The target is 7-cyano-7-deazaguanine synthase from Alphaproteobacteria, an enzyme of queuosine biosynthesis; the sequence shown may be one domain of it. Its binding site combines helical surface with adjoining loops, mixing exposed aromatic and aliphatic side chains with charged ones.

Target: MLLLTGGLDSTALASMLKIECALFVDYGQRPAKGEERAARAVAEALGIPLDIRRVDLSAFGHGIMSPMGAALPSARGAPEFWPYRNQMLITLAAMTYAAEPLSEIIIGTVVGDDAHPDGRPEFLDAMDCVVSQQSGVRVVAPALGMTTLELVRKAAVPRSVLGWTFSCHTGEWACGSCRGCHKHRDVIACLDEGEYGDSRSRRPGRGSVE

Starting design, a 72-residue minibinder: KRSKLLEILDAYFGPFLRLDEPPPLKKMVESGMPEEIVEEIEDEEEKEEARRDLEELLEADDEEIAEILRRR

Backbone model:
């Protein structure tokens, strides 16, 4: 199963992998309504069954994505960072499917997410060890060595699906000014400017599909 | 000067307008998303400006929608 957030990374994985089920979690994040709308639209367009779960974690939140959280101290912290969030999302996925023959929980971690402790390979390996204690389920991050642009290109995400993606950190509608909106705009601006033309063929090691 | 509706839609779809195959903007307009944006505007004057732009968007095809979003 895939954790589907309606953003570019999880949408690209949903497009290129055989996903039997996706999960969207509303945990009280400010952009939850926009993310859910995007996740529903993406899942519908790709024909993927989508489960939705709601839990209010806003009382534990930090950063600009939390309605109740204080800003994290230090200029080194990204404003969107919500400590321990990925740990909770992975655990909630395991709980949601505990009575089912679940083999994998797929998370859309990419290069650059390692600026956050819960975006690092070491964290994902530790979560995999913890989650697998109660079942045979594994945590996997298929895009861990890739940028978002590389991933979107490799997945060859249809424009009709990309148009629904949502990356705002601050609200239901794209604010245009947060780091999420900037990343989304920057990735989309680069999609047609690939050095290797309009072919899906890529150099070895970039995840080309023939 | 652009309505709050067009500012929000441009922040969301503006990047896609430069693609050789943009997403189907007509489907976005028909989804009800622009109506939801208009309904959430609290200031009545801003809301009326957004309603006028919404009416134009509802009558437009994909190319016309892109042109409306590019206006300044």
């Amino acid at each position: 199963m895939l954790l589907l957030t309606g953003g570019l990374d999880s949408t690209a994985l949903a497009s290129m992998l055989k996903i039997e089920c996706a999960l969207f979690v509303d945990y009280g994040q400010r952009p939850a309504k926009g993310e859910e709308r995007a996740a529903r639209a993406v899942a519908e367009a790709l024909g993927i069954p989508l489960d939705i779960r709601r839990v209010d974690l806003s009382a534990f939140g930090h950063g600009i994505m939390s309605p109740m959280g204080a800003a994290l101290p230090s200029a080194r912290g990204a404003p969107e960072f919500w400590p321990y969030r990925n740990q909770m999302l992975i655990t909630l996925a395991a709980m949601t499917y505990a009575a089912e023959p679940l083999s994998e929980i797929i998370i859309g971690t990419v290069v650059g997410d390692d600026a956050h402790p819960d975006g690092r390979p070491e964290f994902l390996d530790a979560m995999d060890c913890v989650v697998s204690q109660q079942s045979g389920v594994r945590v996997v991050a298929p895009a861990l060595g890739m940028t978002t642009l590389e991933l979107v290109r490799k997945a060859a995400v249809p424009r009709s699906v990309l148009g629904w993606t949502f990356s705002c950190h601050t609200g239901e509608w794209a604010c245009g000014s947060c780091r999420g909106c900037h990343k989304h705009r920057d990735v989309i601006a680069c999609l047609d400017e690939g050095e290797y033309g309009d072919s899906r063929s890529r150099r070895p090691g970039r995840g080309s599909v023939e | 000067k652009r309505s709050k509706l067009l500012e929000i839609l441009d922040a969301y779809f503006g990047p896609f307008l430069r693609l050789d195959e943009p997403p189907p903007l007509k489907k976005m307009v028909e989804s009800g998303m622009p109506e939801e944006i208009v309904e959430e505007i609290e200031d009545e004057e801003e809301k009326e400006e957004a309603r006028r732009d919404l009416e134009e968007l509802l009558e437009a095809d994909d190319e016309e929608i892109a042109e409306i979003l590019r206006r300044r």

The target's helices supply Arg37, Arg159, Trp164, His184, Ile188 and Asp192, among others, and its loops supply Thr165, Phe166 and the stretch from Glu172 to Gly176. Every structure and verdict here comes from computation, with no measurement behind it. Each round makes substitutions in the incumbent, the best binder so far, and is judged against it.

Round 1 changes Ala11 to Leu and Tyr12 to Lys in the binder's first helix. Both original residues rest on the target's Ala174, and the tyrosine also meets Phe166. Predicted binding is stronger, and the variant becomes the incumbent. Leu11 extends to the target's Gly176, while Lys12 hydrogen bonds to the backbone of Thr165. Either the wider packing or the polar contact could be responsible, since they arrive together.

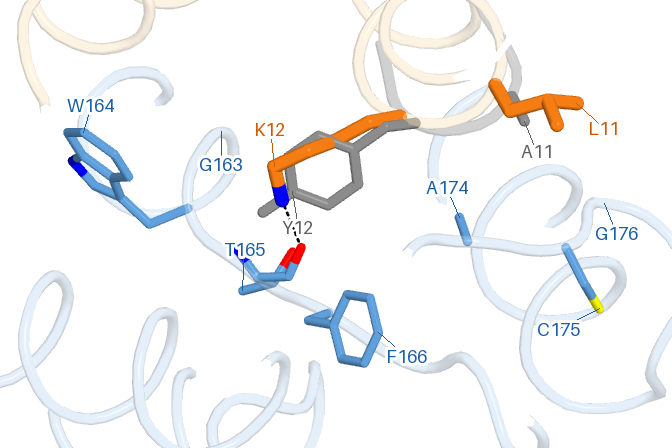
Ala11 to Leu and Tyr12 to Lys near target Thr165, Phe166, Ala174 and Gly176, with old side chains gray, new ones orange and target residues blue. Here and below, any dashes link polar atoms that lie close in one sampled model; some don't hold up in repeat predictions, and the text doesn't count them.

Round 2 substitutes Pro15 to Leu, where the first helix lies against the target's Arg185 and Ile188. Predicted affinity is far lower, and no reliable bound arrangement emerges. Proline's compact ring probably fits a space, or sets a local backbone shape, that leucine cannot match.

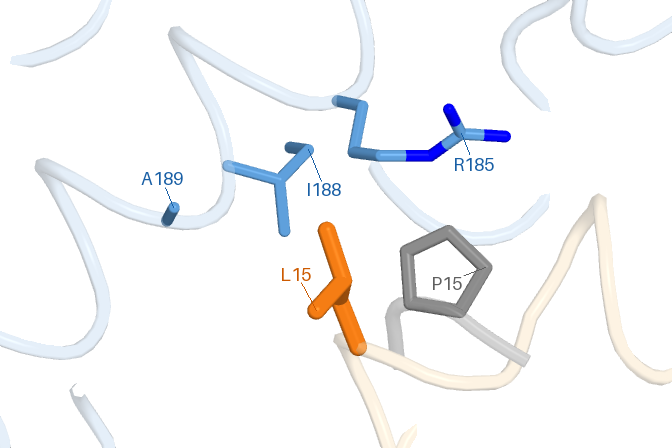
Pro15 to Leu beside target Arg185 and Ile188.

In round 3, the substitution is Pro22 to Val, at a binder loop position that only grazes the target's Arg159. Predicted binding is sharply reduced, leaving the binder's placement uncertain. So faint a contact cannot explain this; the proline may instead restrain the loop and position its neighbors.

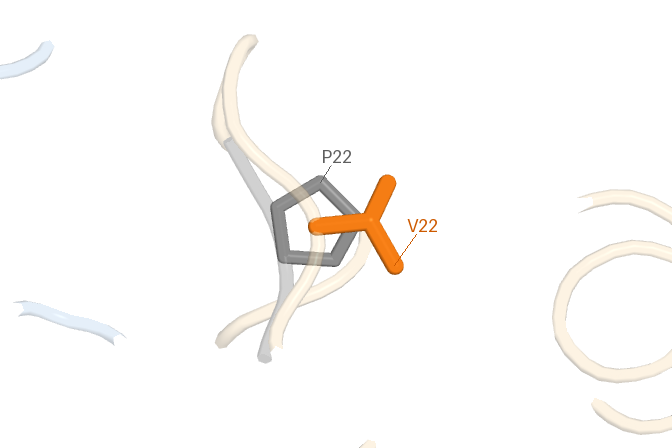
Pro22 to Val, with no target residue near enough to draw.

Round 4 takes Phe16 to His. This first-helix phenylalanine sits among the target's Leu162, Gly163, His184 and Ile188. The substitution is predicted to stabilize the complex and is carried forward. Histidine keeps the packing on Leu162, Gly163 and Ile188 and hydrogen bonds to His184, suggesting that this partly polar site favors a ring with a polar edge. Elsewhere, binder Lys12 gains a hydrogen bond to the target's Trp164 backbone and Leu19 adds contact with Leu191, while binder Asp20 loses its backbone hydrogen bond to the target's Asp192, along with their close approach of like charges.

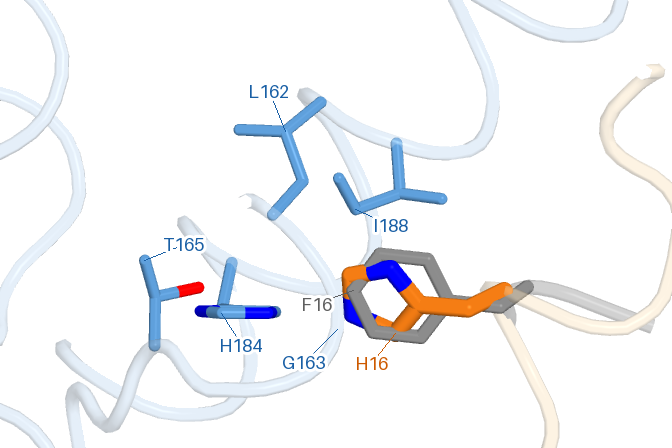
Phe16 to His among target Leu162, Gly163, His184 and Ile188.

Round 5 reverses a charge in the third helix with Glu40 to Arg. The glutamate hydrogen bonds to the target's Trp173 but lies near the similarly charged Glu172. Predicted binding is essentially unchanged, so the incumbent stays. Arginine forms a salt bridge with Glu172, yet gives up the hydrogen bond and approaches the target's positive Lys33. The gains and losses plausibly cancel.

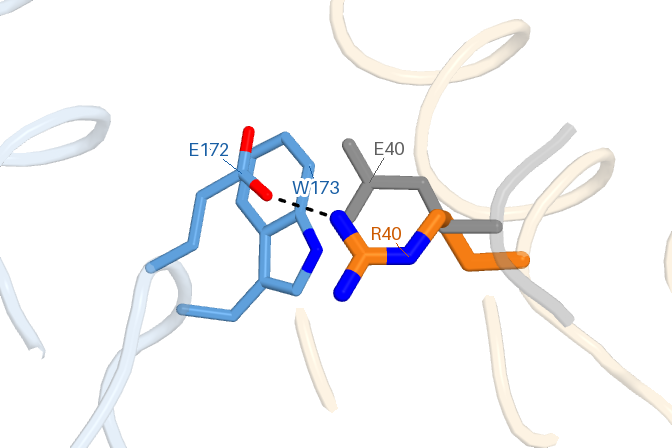
Glu40 to Arg beside target Glu172 and Trp173.

Pro23 to Lys, in round 6, alters a loop residue that just brushes the target's Ser160. Predicted binding is much weaker, and the complex cannot be modelled with confidence. As with Pro22, the contacts explain little, and a loosened loop is a reasonable suspect.

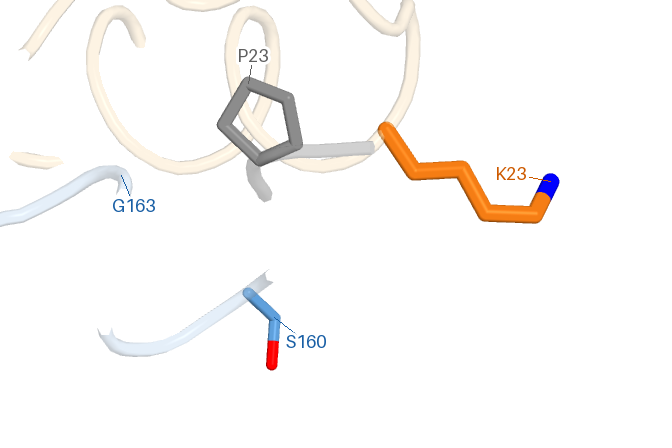
Pro23 to Lys, overlaid on the earlier complex near target Ser160 and Gly163.

Round 7 makes the substitution Glu36 to Ser in the third helix. In the incumbent, this glutamate forms a salt bridge with the target's Arg37 and leans on Trp173, although it is also close to Glu172. The change is predicted to destabilize the complex severely, with no dependable binding geometry. Serine is short and neutral, so losing the salt bridge and packing probably outweighs any relief from repulsion.

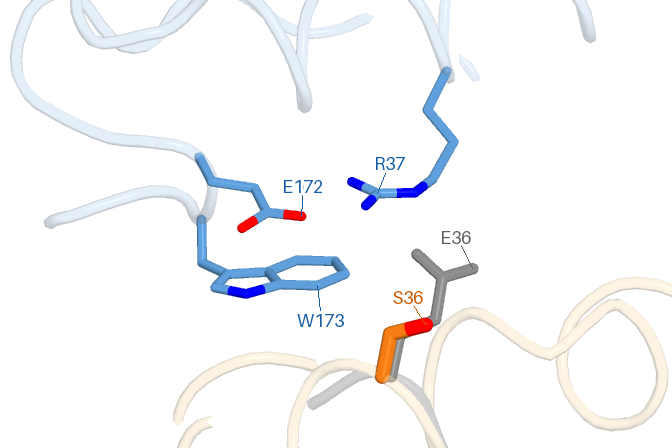
Glu36 to Ser, overlaid on the earlier complex near target Arg37, Glu172 and Trp173.

Round 8 changes Lys12 to Tyr, restoring the starting residue where lysine hydrogen bonds to the target backbone at Trp164 and Thr165. Predicted affinity is lower, and lysine is retained. Tyrosine bonds to the Trp164 backbone and regains its contact with Phe166, but misses Thr165. Lysine's flexible chain and charged amino group seem better suited to these backbone carbonyls. This supports a role for Lys12 in round 1 and leaves the share of Leu11 unknown.

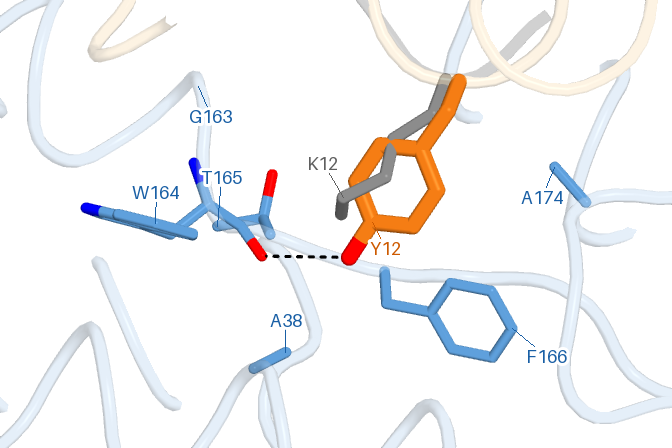
Lys12 to Tyr near target Trp164, Thr165 and Phe166.

In round 9, Glu40 to Met removes the acid that bonds to the target's Trp173 and neighbors Glu172. Predicted binding stays about level, and the incumbent stands. Methionine packs against Trp173, but binder Glu36 loses its own contact with that ring. Exchanging the charge for a flexible nonpolar chain appears to bring no net benefit.

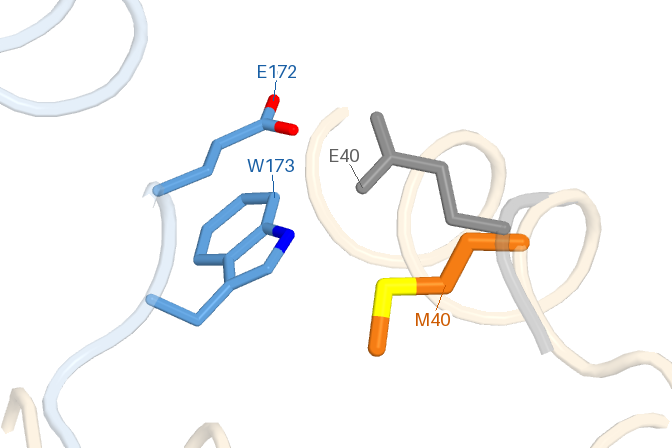
Glu40 to Met beside target Glu172 and Trp173.

Round 10 pairs two loop substitutions, Asp20 to Met and Pro22 to Val. The aspartate is now near the target's negative Glu195, and the proline skims Ser160. Predicted binding is greatly reduced, and the model offers no trustworthy complex. Val22 alone had this effect in round 3, so little can be concluded about the methionine.

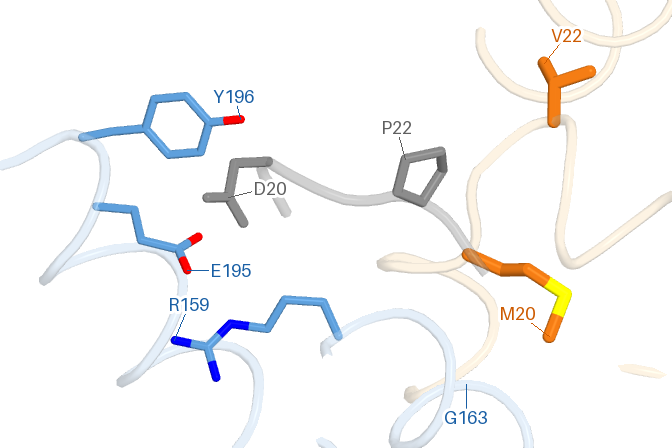
Asp20 to Met and Pro22 to Val, overlaid on the earlier complex near target Arg159 and Glu195.

Round 11 combines Ile8 to Leu, in the first helix, with Glu36 to Ile. Both original side chains touch the target's Trp173, and Glu36 also pairs with Arg37. Predicted affinity is much lower, with the binding mode unresolved. The missing acid, the altered branching at position 8, or both could be the cause.

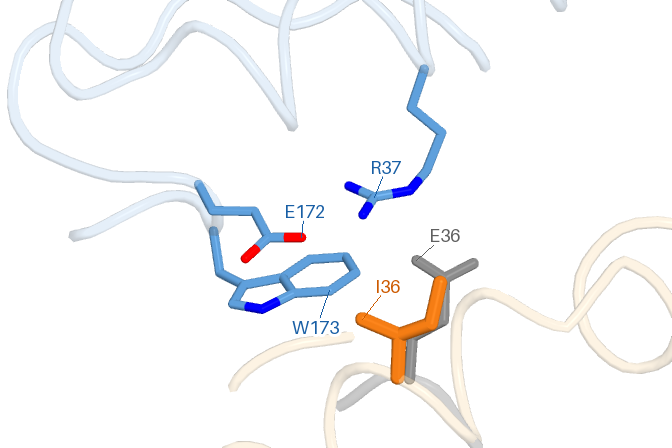
Glu36 to Ile, overlaid on the earlier complex near target Arg37, Glu172 and Trp173.

Round 12 introduces Leu19 to Asp in the loop, where leucine nestles among the target's Arg159, Ile188, Leu191 and Asp192. Predicted binding is weaker. The aspartate makes no lasting contact, and binder Arg18 now lies against the target's Arg159, bringing positive charges together. This patch likely needs a hydrophobic side chain, and a short acid would also be unwelcome beside the target's Asp192.

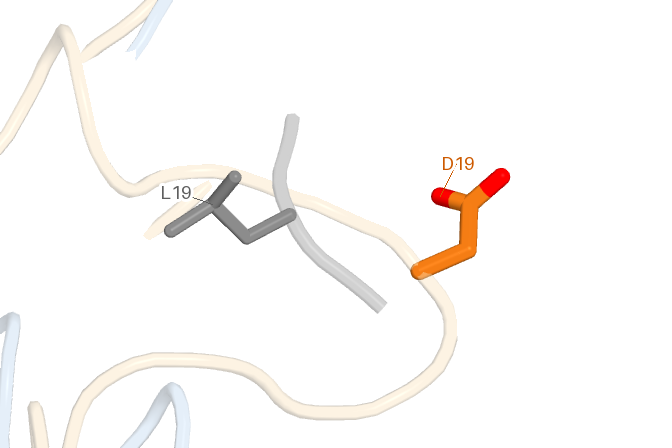
Leu19 to Asp, with the old binder overlaid on the new pose and no target residue near enough to draw.

Glu36 to Trp, in round 13, puts a large aromatic ring in place of the acid that contacts the target's Arg37 and Trp173. The substitution is predicted to destabilize the complex greatly, and no convincing fit is found. Small polar and large aromatic replacements thus fare alike, which points to the salt bridge as the likely requirement.

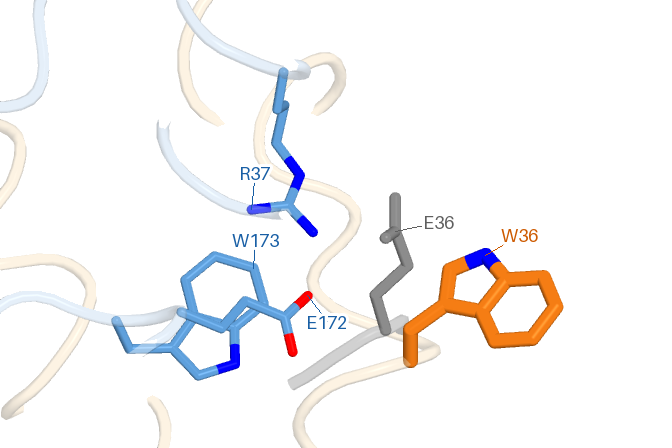
Glu36 to Trp, overlaid on the earlier complex near target Arg37, Glu172 and Trp173.

Round 14 changes Asp20 to Thr, removing the loop's negative charge near the target's Glu195. Predicted binding is far weaker, and the binder has no well-defined position. The contacts do not account for this, since easing repulsion would ordinarily help. Aspartate often shapes turns by hydrogen bonding to nearby backbone, and it may do so here.

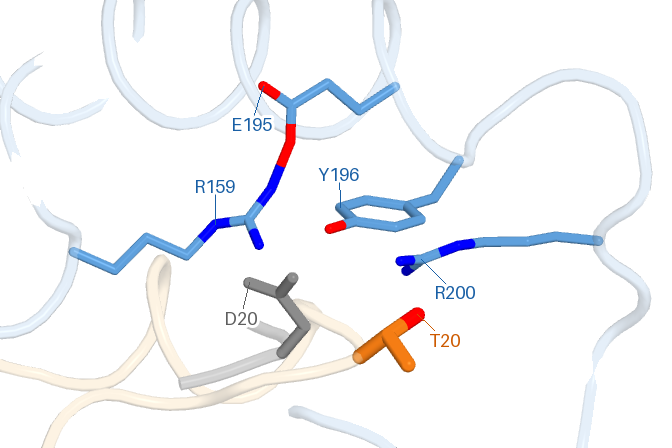
Asp20 to Thr near target Arg159 and Glu195.

Round 15 substitutes Asp20 to Tyr, placing a neutral ring at the same position near the target's Glu195. Predicted affinity is far lower, again without a credible docking arrangement. Added surface apparently cannot replace what aspartate provides, in keeping with a role in loop shape.

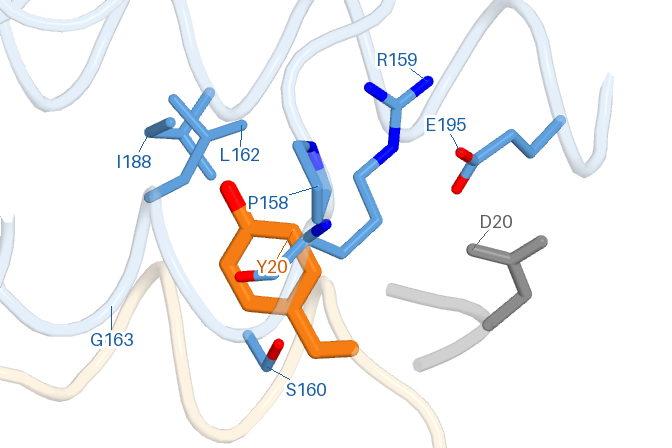
Asp20 to Tyr, overlaid on the earlier complex near target Arg159, Ile188 and Glu195.

In round 16, Ile8 to Met replaces the first-helix side chain that rests on the target's Trp173. Predicted binding is heavily reduced, and the modelled complex is unreliable. Both residues are nonpolar, so shape is the likelier issue: isoleucine, branched close to the backbone, may present a firmer surface to the indole ring.

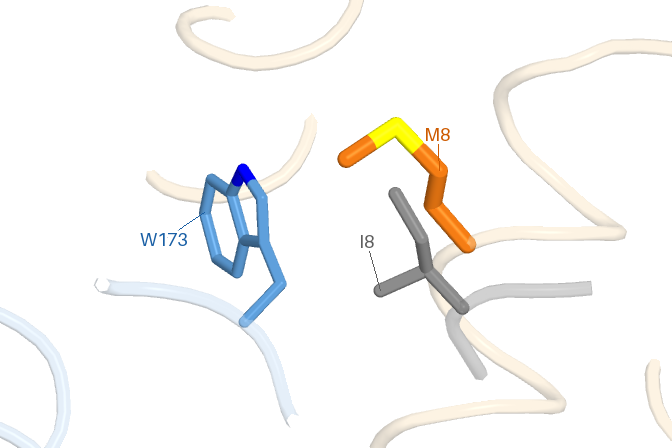
Ile8 to Met beside target Trp173.

Round 17 brings Glu40 to Tyr, at the position that hydrogen bonds to the target's Trp173 and sits near Glu172. Predicted binding is improved, and this variant takes over as the incumbent. Tyrosine packs on Trp173, while binder Phe13 gains contact with the target's Gly163 and binder Met33 with its Trp164. Arginine and methionine also removed the acid without benefit, so the advantage probably lies in a broad, rigid ring meeting the tryptophan.

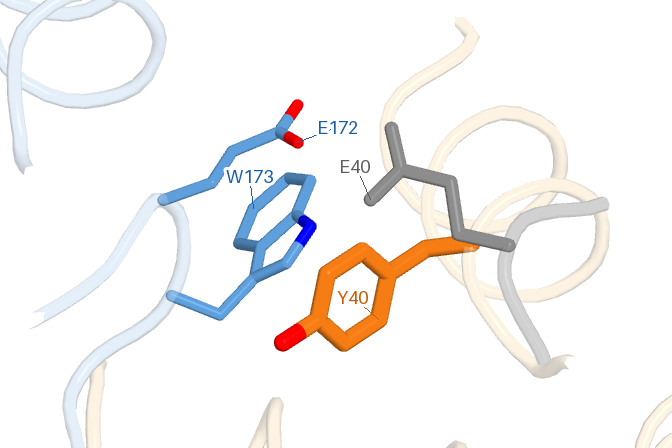
Glu40 to Tyr beside target Glu172 and Trp173.

Round 18 lengthens a loop side chain by one methylene with Asp20 to Glu. In the new incumbent, the aspartate forms a salt bridge with the target's Arg159. Predicted binding is much weaker, and no confident model of the complex results. Because the charge is preserved, aspartate's exact reach seems to matter, whether for the salt bridge or for the loop's conformation.

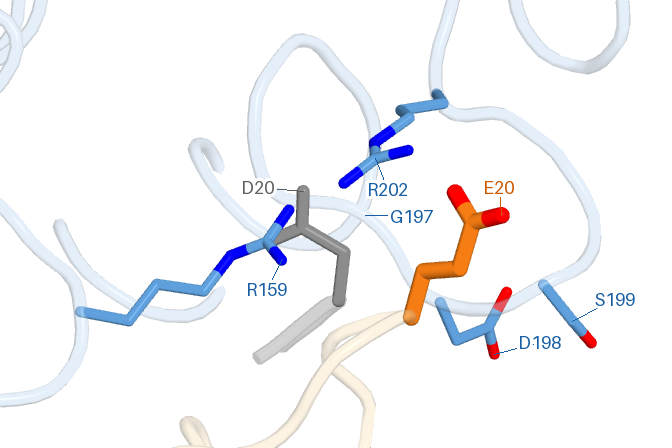
Asp20 to Glu near target Arg159.

The best design overall is that of round 17, carrying Leu11, Lys12, His16 and Tyr40. Its predicted binding is far stronger than the starting design's, and its interface is modelled with confidence.

Final design: KRSKLLEILDLKFGPHLRLDEPPPLKKMVESGMPEEIVEYIEDEEEKEEARRDLEELLEADDEEIAEILRRR

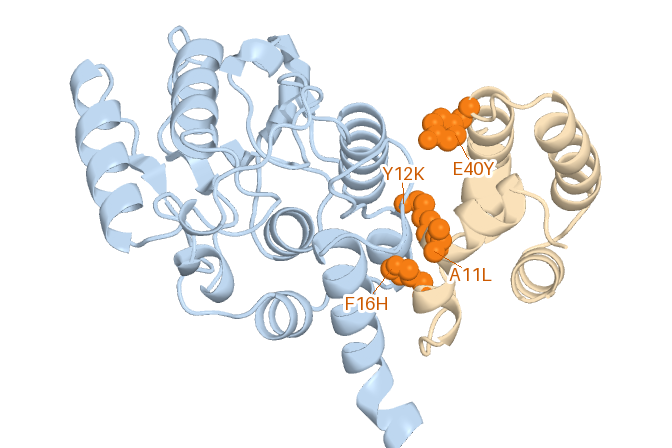
The whole final complex, with the target pale blue, the binder pale orange and side chains that differ from the start as orange spheres.

For this target, the predictions favor a binder that surrounds Trp173 with well-fitted side chains, notably isoleucine at binder position 8 and an aromatic ring at 40, supported by Met33 and Ile37. Along the first helix, they favor lysine at 12 for the target backbone at Trp164 and Thr165, compact proline at 15, and histidine at 16 to combine packing with a hydrogen bond to the target's His184. Leucine at 11 is compatible, though untested alone. In the loop, hydrophobic Leu19 covers the target's Ile188 and Leu191. Binder Glu36 and Asp20 pair with the target's Arg37 and Arg159, respectively.

The predictions argue against putting an acid at 19, replacing the prolines at 15, 22 or 23, or trading Ile8 for a flexible chain. They also disfavor removing Glu36 or Asp20 merely because a like charge is nearby, and at position 20 even glutamate is a poor stand-in.